# Side-chain substitutions in a minibinder against a Vibrionaceae virulence factor

The starting design was a 92-residue minibinder modelled against a Vibrionaceae virulence factor, or possibly one domain of it.

Target: MFELAQQECGALRSLRWEKHRHALPGDIRTFVFDDFIHPLDSVNLSRQCNLDDLHLTYHMSEGLLARLDVQWQTGDTLLHASMNRQFGITTEQVTASYDNVAYLFDSFTQGKMWRDNQESRVALKDWTPMLASKGFDAMVQDWLQVAAAGKLPTHIIERNLASHQLAEAICQQITQQVTKG

Starting design: GFDFDFDFSDFEDLDLEELTKDFIKSFLKVAESNEDLAEILADFLDDPGEDSPMDKLFKLMEKVFEKFEDDGDKQFDSKNDLKYYFWHLIFF

A model of the two together, with the target as the first chain:
């Protein structure tokens, strides 16, 4: 899954997902479970469910959470989720890097690829695992099969559960540090 | 319960126009061979809408969810579960 470009680019070395908002610091649990959980789950290729070997930094502004950065490593791959709710603009960016190849998707309208010291345009569909390998007909059939079955695939459920467990641990750690300090 | 409360406002900020059009095109192609989807196709075609491509996609997903929700063994908490799965198919 996180190895989509392996047949063309080799192993994924980092995945960074940044989701930012303007002038909206919030209480810790609302910040994390209503917003940060999305970039967090989106990079959680390793199903990280606890704070072991994970680096967490944050900024509090007048008692409210304003910025949260969480990163860890699985094998040789960096996974990073970032949210700054005092950023100056609402934006979302995804950076994926491989050996000497990188992709940037700014708000997912059009992507950029960097290779051989050159920049070129890429469409989201050419980067996407399902669409690049199997096309839209297969994607639609897969999606409809899940709809008819009435349940998500087990591995998707397990990933989402891990991400929520991680989010809970993050909330508890920040709360504990804020109340002790 | 298990809650996939995924905030889809981020999708509304994204210009996924071409991807959405391609998905809808493929859905219509699949629907030609599936009687259960004929009602959804008819309803979708009767609502020409001035909605964005993403709004049209979400309306289509809601109709699909409604079509299948009355089967007895559903484990979905909401229509957002299908939107969440679409997100995963796009990115993972």
């Amino acid at each position: 899954m996180f190895e989509l470009a392996q047949q063309e680019c080799g192993a994924l070395r980092s995945l960074r997902w940044e989701k930012h908002r303007h002038a909206l610091p919030g209480d810790i649990r609302t910040f994390v479970f209503d917003d940060f959980i999305h970039p967090l789950d989106s990079v959680n290729l390793s199903r990280q469910c606890n704070l072991d070997d994970l680096h967490l930094t944050y900024h509090m502004s007048e008692g409210l959470l304003a910025r949260l950065d969480v990163q860890w490593q699985t094998g040789d791959t960096l996974l990073h989720a970032s949210m700054n709710r005092q950023f100056g603009i609402t934006t979302e960016q995804v950076t994926a890097s491989y050996d000497n190849v990188a992709y940037l998707f700014d708000s997912f309208t059009q992507g950029k690829m960097w290779r051989d010291n050159q920049e070129s345009r890429v469409a989201l569909k050419d980067w996407t695992p399902m669409l690049a390998s199997k096309g839209f007909d297969a994607m639609v059939q897969d999606w409809l099969q899940v709809a008819a079955a009435g349940k998500l695939p087990t591995h998707i459920i397990e990933r989402n559960l891990a991400s929520h467990q991680l989010a809970e641990a993050i909330c508890q750690q920040i709360t504990q540090q804020v109340t002790k300090g | 319960g298990f809650d996939f409360d995924f905030d889809f406002s981020d999708f509304e900020d994204l210009d996924l126009e071409e991807l959405t059009k391609d998905f809808i095109k493929s859905f219509l192609k699949v629907a030609e061979s599936n009687e259960d989807l004929a009602e959804i196709l008819a309803d979708f075609l009767d609502d020409p809408g001035e909605d964005s491509p993403m709004d049209k996609l979400f309306k289509l997903m809601e109709k699909v969810f409604e079509k299948f929700e009355d089967d007895g063994d559903k484990q979905f908490d909401s229509k957002n579960d299908l939107k969440y799965y679409f997100w995963h198919l796009i990115f993972f």

The binder's first, third and fourth helices gathered around the target helix spanning Phe136 to Ala148. Its fourth helix also reached target Trp17, Ile156 and Asn160, while its N-terminal loop lay along neighbouring surfaces. All structures and binding effects here were computed rather than measured, and may be mistaken. Each variant was compared with the working design, the best up to that point.

## D15G, L16K and F27Y

Together, D15G, L16K and F27Y lowered predicted affinity sharply. Binder positions 15 and 16 lost their contacts, including packing on target Thr109. In the first helix, Tyr27 still covered target Val140 and Leu144 and added a hydrogen bond to the Asp137 backbone, but the whole pose shifted. No single substitution could be blamed.

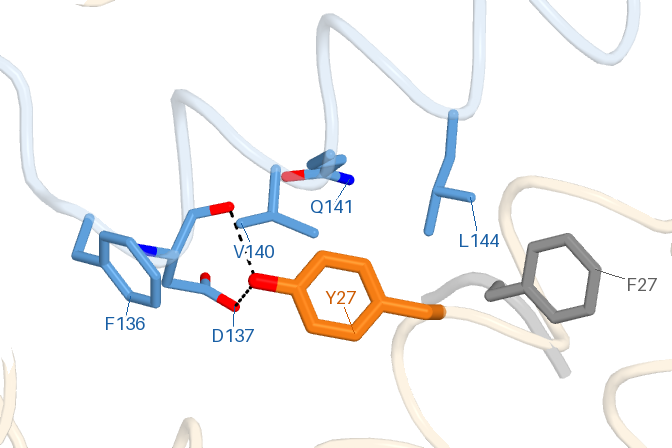
F27Y (old side chain gray, new orange) with target Asp137, Val140 and Leu144 (blue), the old binder laid onto the new pose. Here and below, any dashes link polar atoms that lie close in one sampled model; the text counts only contacts that most of the models share.

## M61F

M61F, in the third helix, left predicted affinity about level. Methionine and phenylalanine both packed on target Trp143, so an aromatic ring apparently offered no advantage over a flexible nonpolar chain.

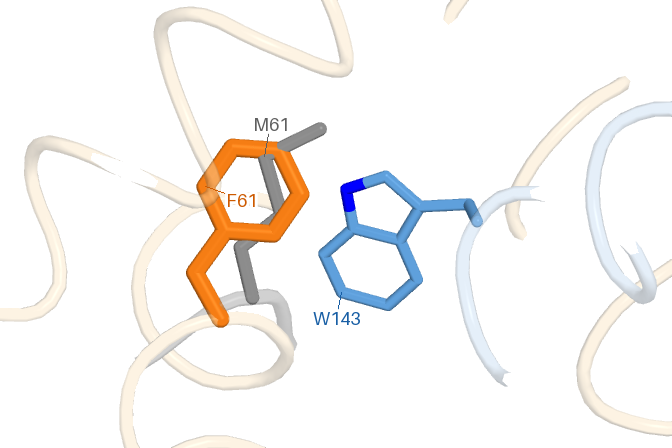
M61F beside target Trp143.

## F68Y

The F68Y variant ranked better and became the working design. This third-helix ring lay on target Ala147 and Ala148 before and after, leaving the hydroxyl's benefit unexplained locally. Elsewhere, binder Asp10 gained a hydrogen bond to target His38, and binder Phe92 a backbone hydrogen bond with target Met1.

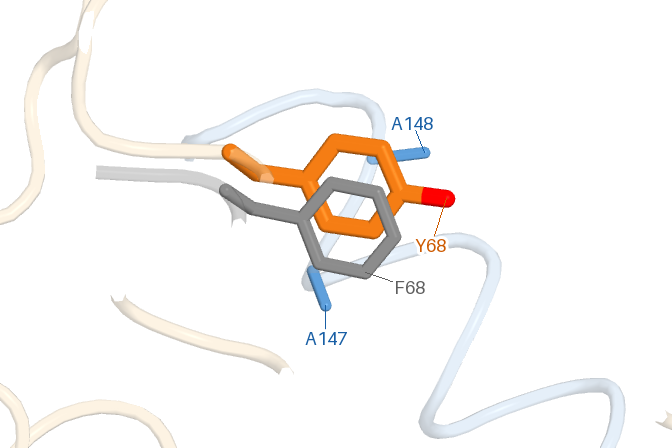
F68Y against target Ala147 and Ala148.

## L82I

With L82I, the binder was predicted to bind more weakly. The fourth-helix residue kept its backbone hydrogen bond to target Trp143 and its packing on Trp143 and Ala147, but binder Phe27 and Val30 lost contact with target Val140. Branching nearer the backbone may have disturbed how the helices sat together.

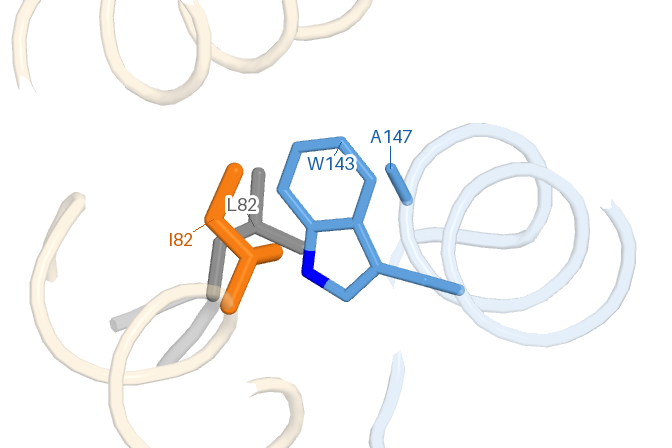
L82I with target Trp143 and Ala147.

## Y85R

Y85R was expected to reduce affinity greatly. In the fourth helix, Tyr85 had hydrogen-bonded to target Asp142 while packing on Trp143, Val146, Leu152, Pro153 and Ile156. With arginine, no reliable binding arrangement emerged. Although arginine can pair with aspartate, its charged, flexible chain probably could not replace a ring in this largely nonpolar pocket.

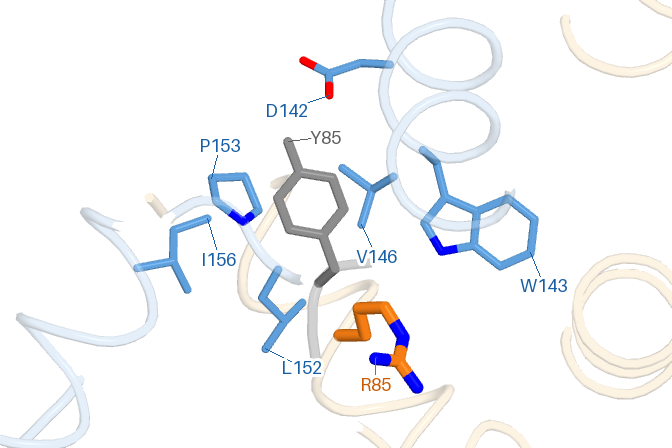
Y85R laid onto the earlier design's pose, among target Asp142, Trp143, Val146, Leu152, Pro153 and Ile156.

## L41Y, D81E and F92H

Predicted affinity rose with L41Y, D81E and F92H, and all three were carried forward. Binder position 41 had no lasting target contact in either form, and Glu81 only grazed target Leu152, where aspartate had packed. At the C-terminus, His92 retained phenylalanine's contacts, adding packing on target Met1 and a hydrogen bond to Arg159. A polar ring may suit this partly polar site, though its contribution was not isolated.

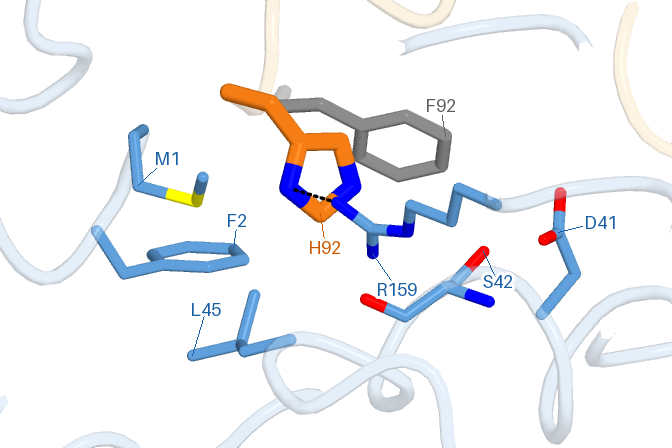
F92H near target Met1, Ser42 and Arg159.

## F86L

F86L ranked worse than the working design. Leucine in this fourth-helix position kept the contact with target Met139 and added Trp143. However, binder Leu19 lost target Leu124 and Leu131, and binder Phe27 lost Val140, suggesting that the larger ring had supported the first helix's placement.

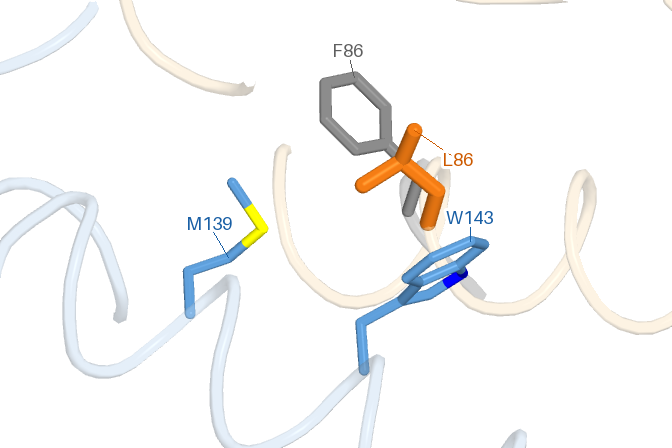
F86L beside target Met139 and Trp143.

## D10A

D10A made little difference to predicted binding. Alanine removed the binder loop's salt bridges to target Lys19 and Arg21 and its hydrogen bond to His38, but also a like-charge approach to Asp35. These effects may have cancelled, or mattered little in a loop.

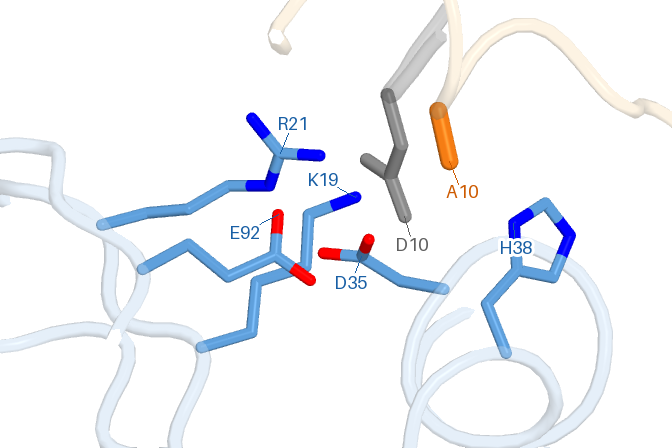
D10A near target Lys19, Arg21, Asp35 and His38.

## I90V

After I90V, the ranking was essentially unchanged. Binder Ile90 had only brushed target Leu124, Thr128, Pro129 and Met139. Valine made a backbone hydrogen bond to Thr128, an interaction that needs no particular side chain.

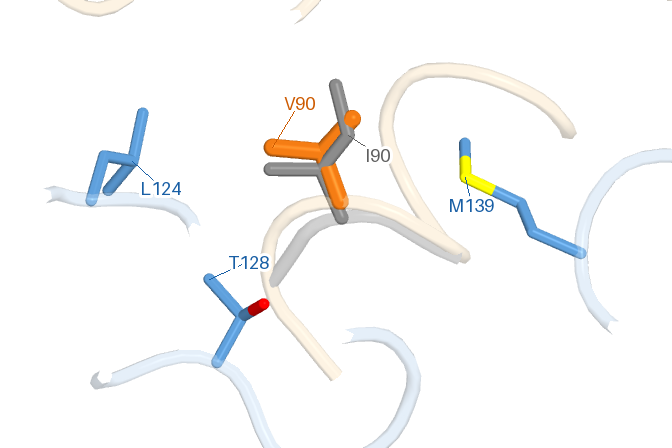
I90V with target Leu124, Thr128 and Met139.

## F2W

F2W was predicted to diminish binding. Near the binder's N-terminus, tryptophan kept phenylalanine's packing on target Ile157 and Asn160 and also reached Leu152. The added contact did not account for the decline.

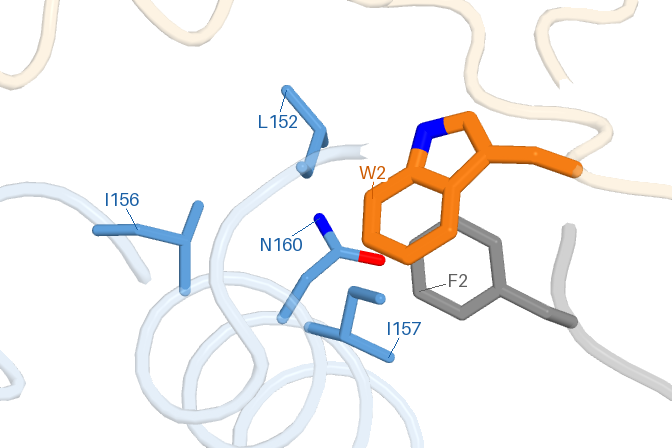
F2W near target Leu152, Ile157 and Asn160, the old binder laid onto the new pose.

## F6Y, V30I and Y85R

Combining F6Y, V30I and Y85R made predicted affinity fall steeply. Binder Phe6 had lightly touched target His38, Val30 had rested on target Val140, and Tyr85 had filled its pocket; the variant could not be placed with confidence. Y85R had done the same alone, so little could be learned about the other two.

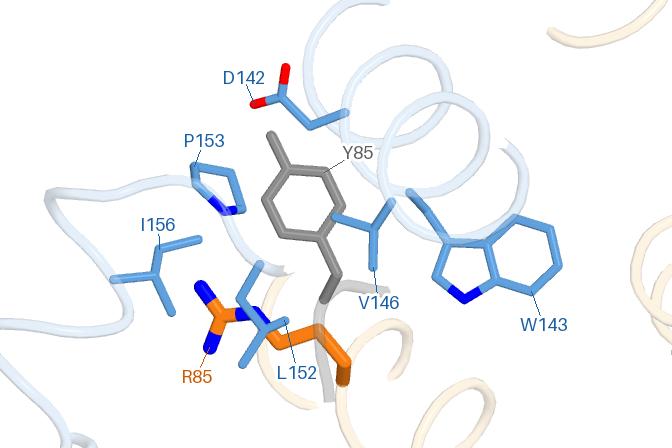
Y85R with target Asp142, Trp143, Val146, Leu152, Pro153 and Ile156.

## F2P, Q75E and I90L

A variant with F2P, Q75E and I90L ranked about the same. Binder Pro2 traded target Ile157 and Asn160 for Leu161. Binder Glu75 preserved the backbone hydrogen bond with target Gly150 and packing on Lys151, without forming a salt bridge. Binder Leu90 packed on target Met139 and, like valine, bonded to Thr128 through its backbone. These positions appeared tolerant, although opposing effects could have been hidden.

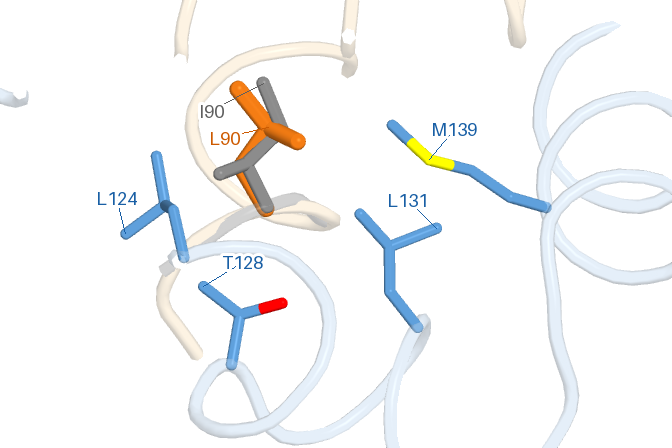
I90L with target Leu124, Thr128, Leu131 and Met139.

## D13G, K74T and F91T

D13G, K74T and F91T were jointly expected to enhance affinity, and entered the working design. Binder loop positions 13 and 74 touched the target only faintly, before and after. Thr91 stayed on target Trp17 and Phe108 but no longer reached Leu124. Meanwhile, binder Tyr84 gained packing on target Leu152 and a hydrogen bond to Arg159. Smaller side chains may have let their neighbours settle, but the credit could not be divided.

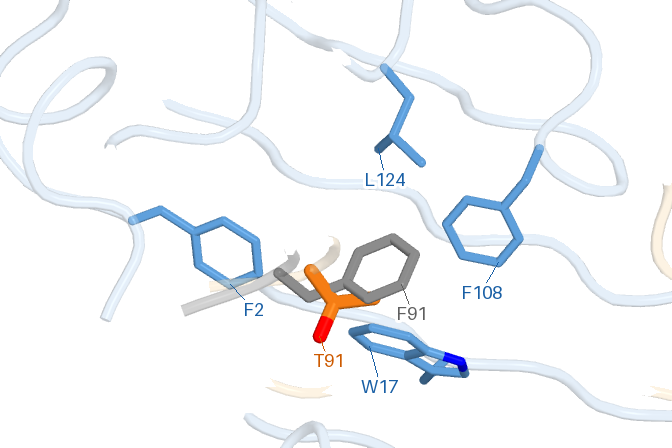
F91T with target Trp17, Phe108 and Leu124.

## L19E, Y68L and F76L

The combination of L19E, Y68L and F76L was predicted to bind far more weakly. Binder Glu19 put a charge where leucine had covered target Leu124 and Phe136, and scarcely reached the latter. Binder Leu68 kept target Ala147 but lost Ala148, while Leu76 gave up phenylalanine's packing on target Val146, Gly150, Lys151 and Leu152. The pose moved, plausibly because several nonpolar supports were weakened at once.

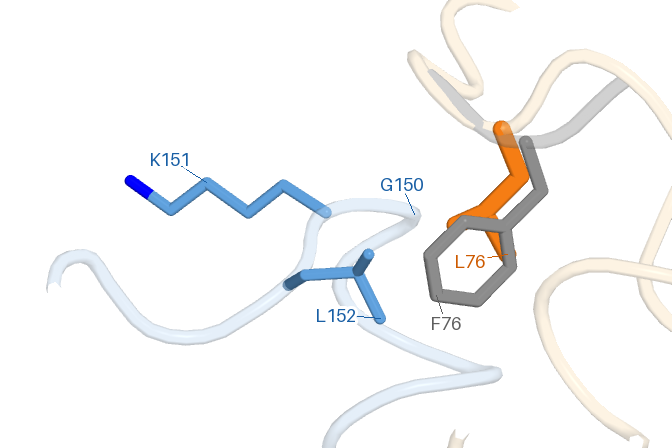
F76L near target Gly150, Lys151 and Leu152, the old binder laid onto the new pose.

## L37M

L37M had no clear effect on predicted affinity. Both side chains reached from a binder loop onto target Leu144, consistent with their similar size and nonpolar character.

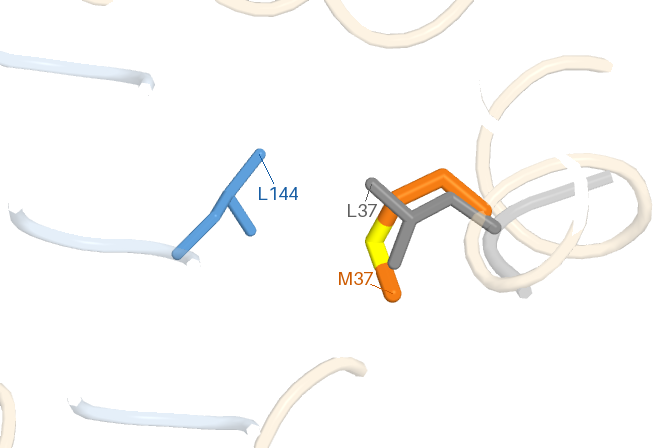
L37M against target Leu144.

## G13L, Q75Y and Y85W

Predicted affinity fell with G13L, Q75Y and Y85W. Binder Leu13 gained packing on target Glu92, which neighbouring binder Leu14 lost, along with target Ser107. Binder Tyr75 kept glutamine's contacts. Trp85 retained the pocket's nonpolar partners but lost both packing and hydrogen bonding with target Asp142, a possible cause that was not tested alone.

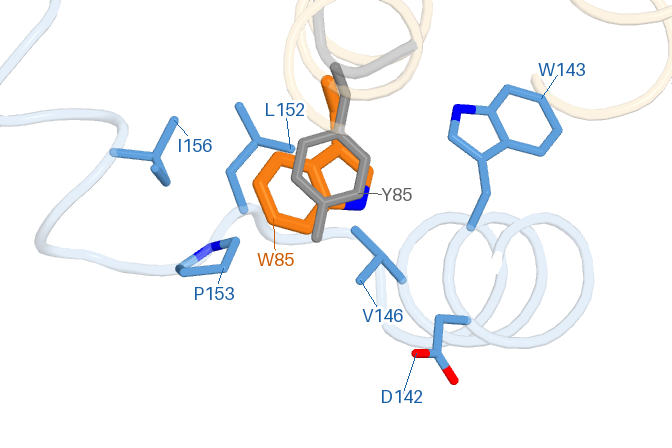
Y85W among target Asp142, Trp143, Val146, Leu152, Pro153 and Ile156.

## The final design and the target's preferences

The best design overall carried D13G, L41Y, F68Y, K74T, D81E, F91T and F92H. It ranked far better than the start, with a confidently modelled interface.

Final design: GFDFDFDFSDFEGLDLEELTKDFIKSFLKVAESNEDLAEIYADFLDDPGEDSPMDKLFKLMEKVFEKYEDDGDTQFDSKNELKYYFWHLITH

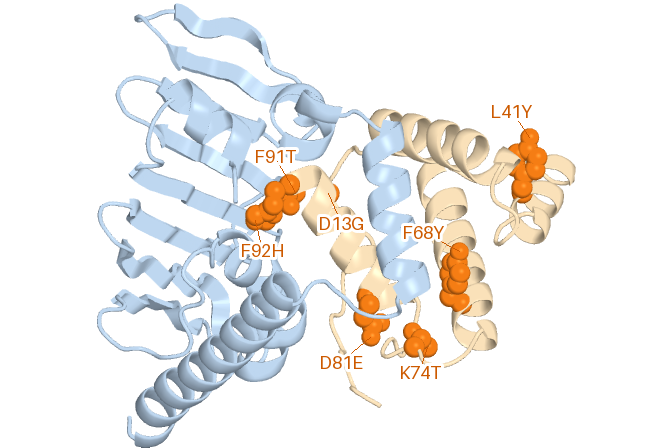
The final complex, with the target pale blue, the binder pale orange and the substituted side chains as orange spheres.

The predictions favored broad nonpolar cover of the target helix around Trp143, supplied by binder Phe23, Phe27, Leu82, Phe86 and Leu89. Leucine was preferred to isoleucine at binder position 82, phenylalanine to leucine at 86, and tyrosine to phenylalanine at 68. Tyr85 stood out, combining a ring for the pocket with a hydroxyl for target Asp142. Binder Leu19 and Phe76 also seemed worth keeping, although they were changed only together.

Polar residues at binder positions 91 and 92 were favored within combinations, while 37, 61 and 90 accepted similar nonpolar side chains and 10 needed no charge. The predictions argued against arginine at 85, tryptophan at 2, and changes that put charge on nonpolar target patches while shrinking the rings that cover them.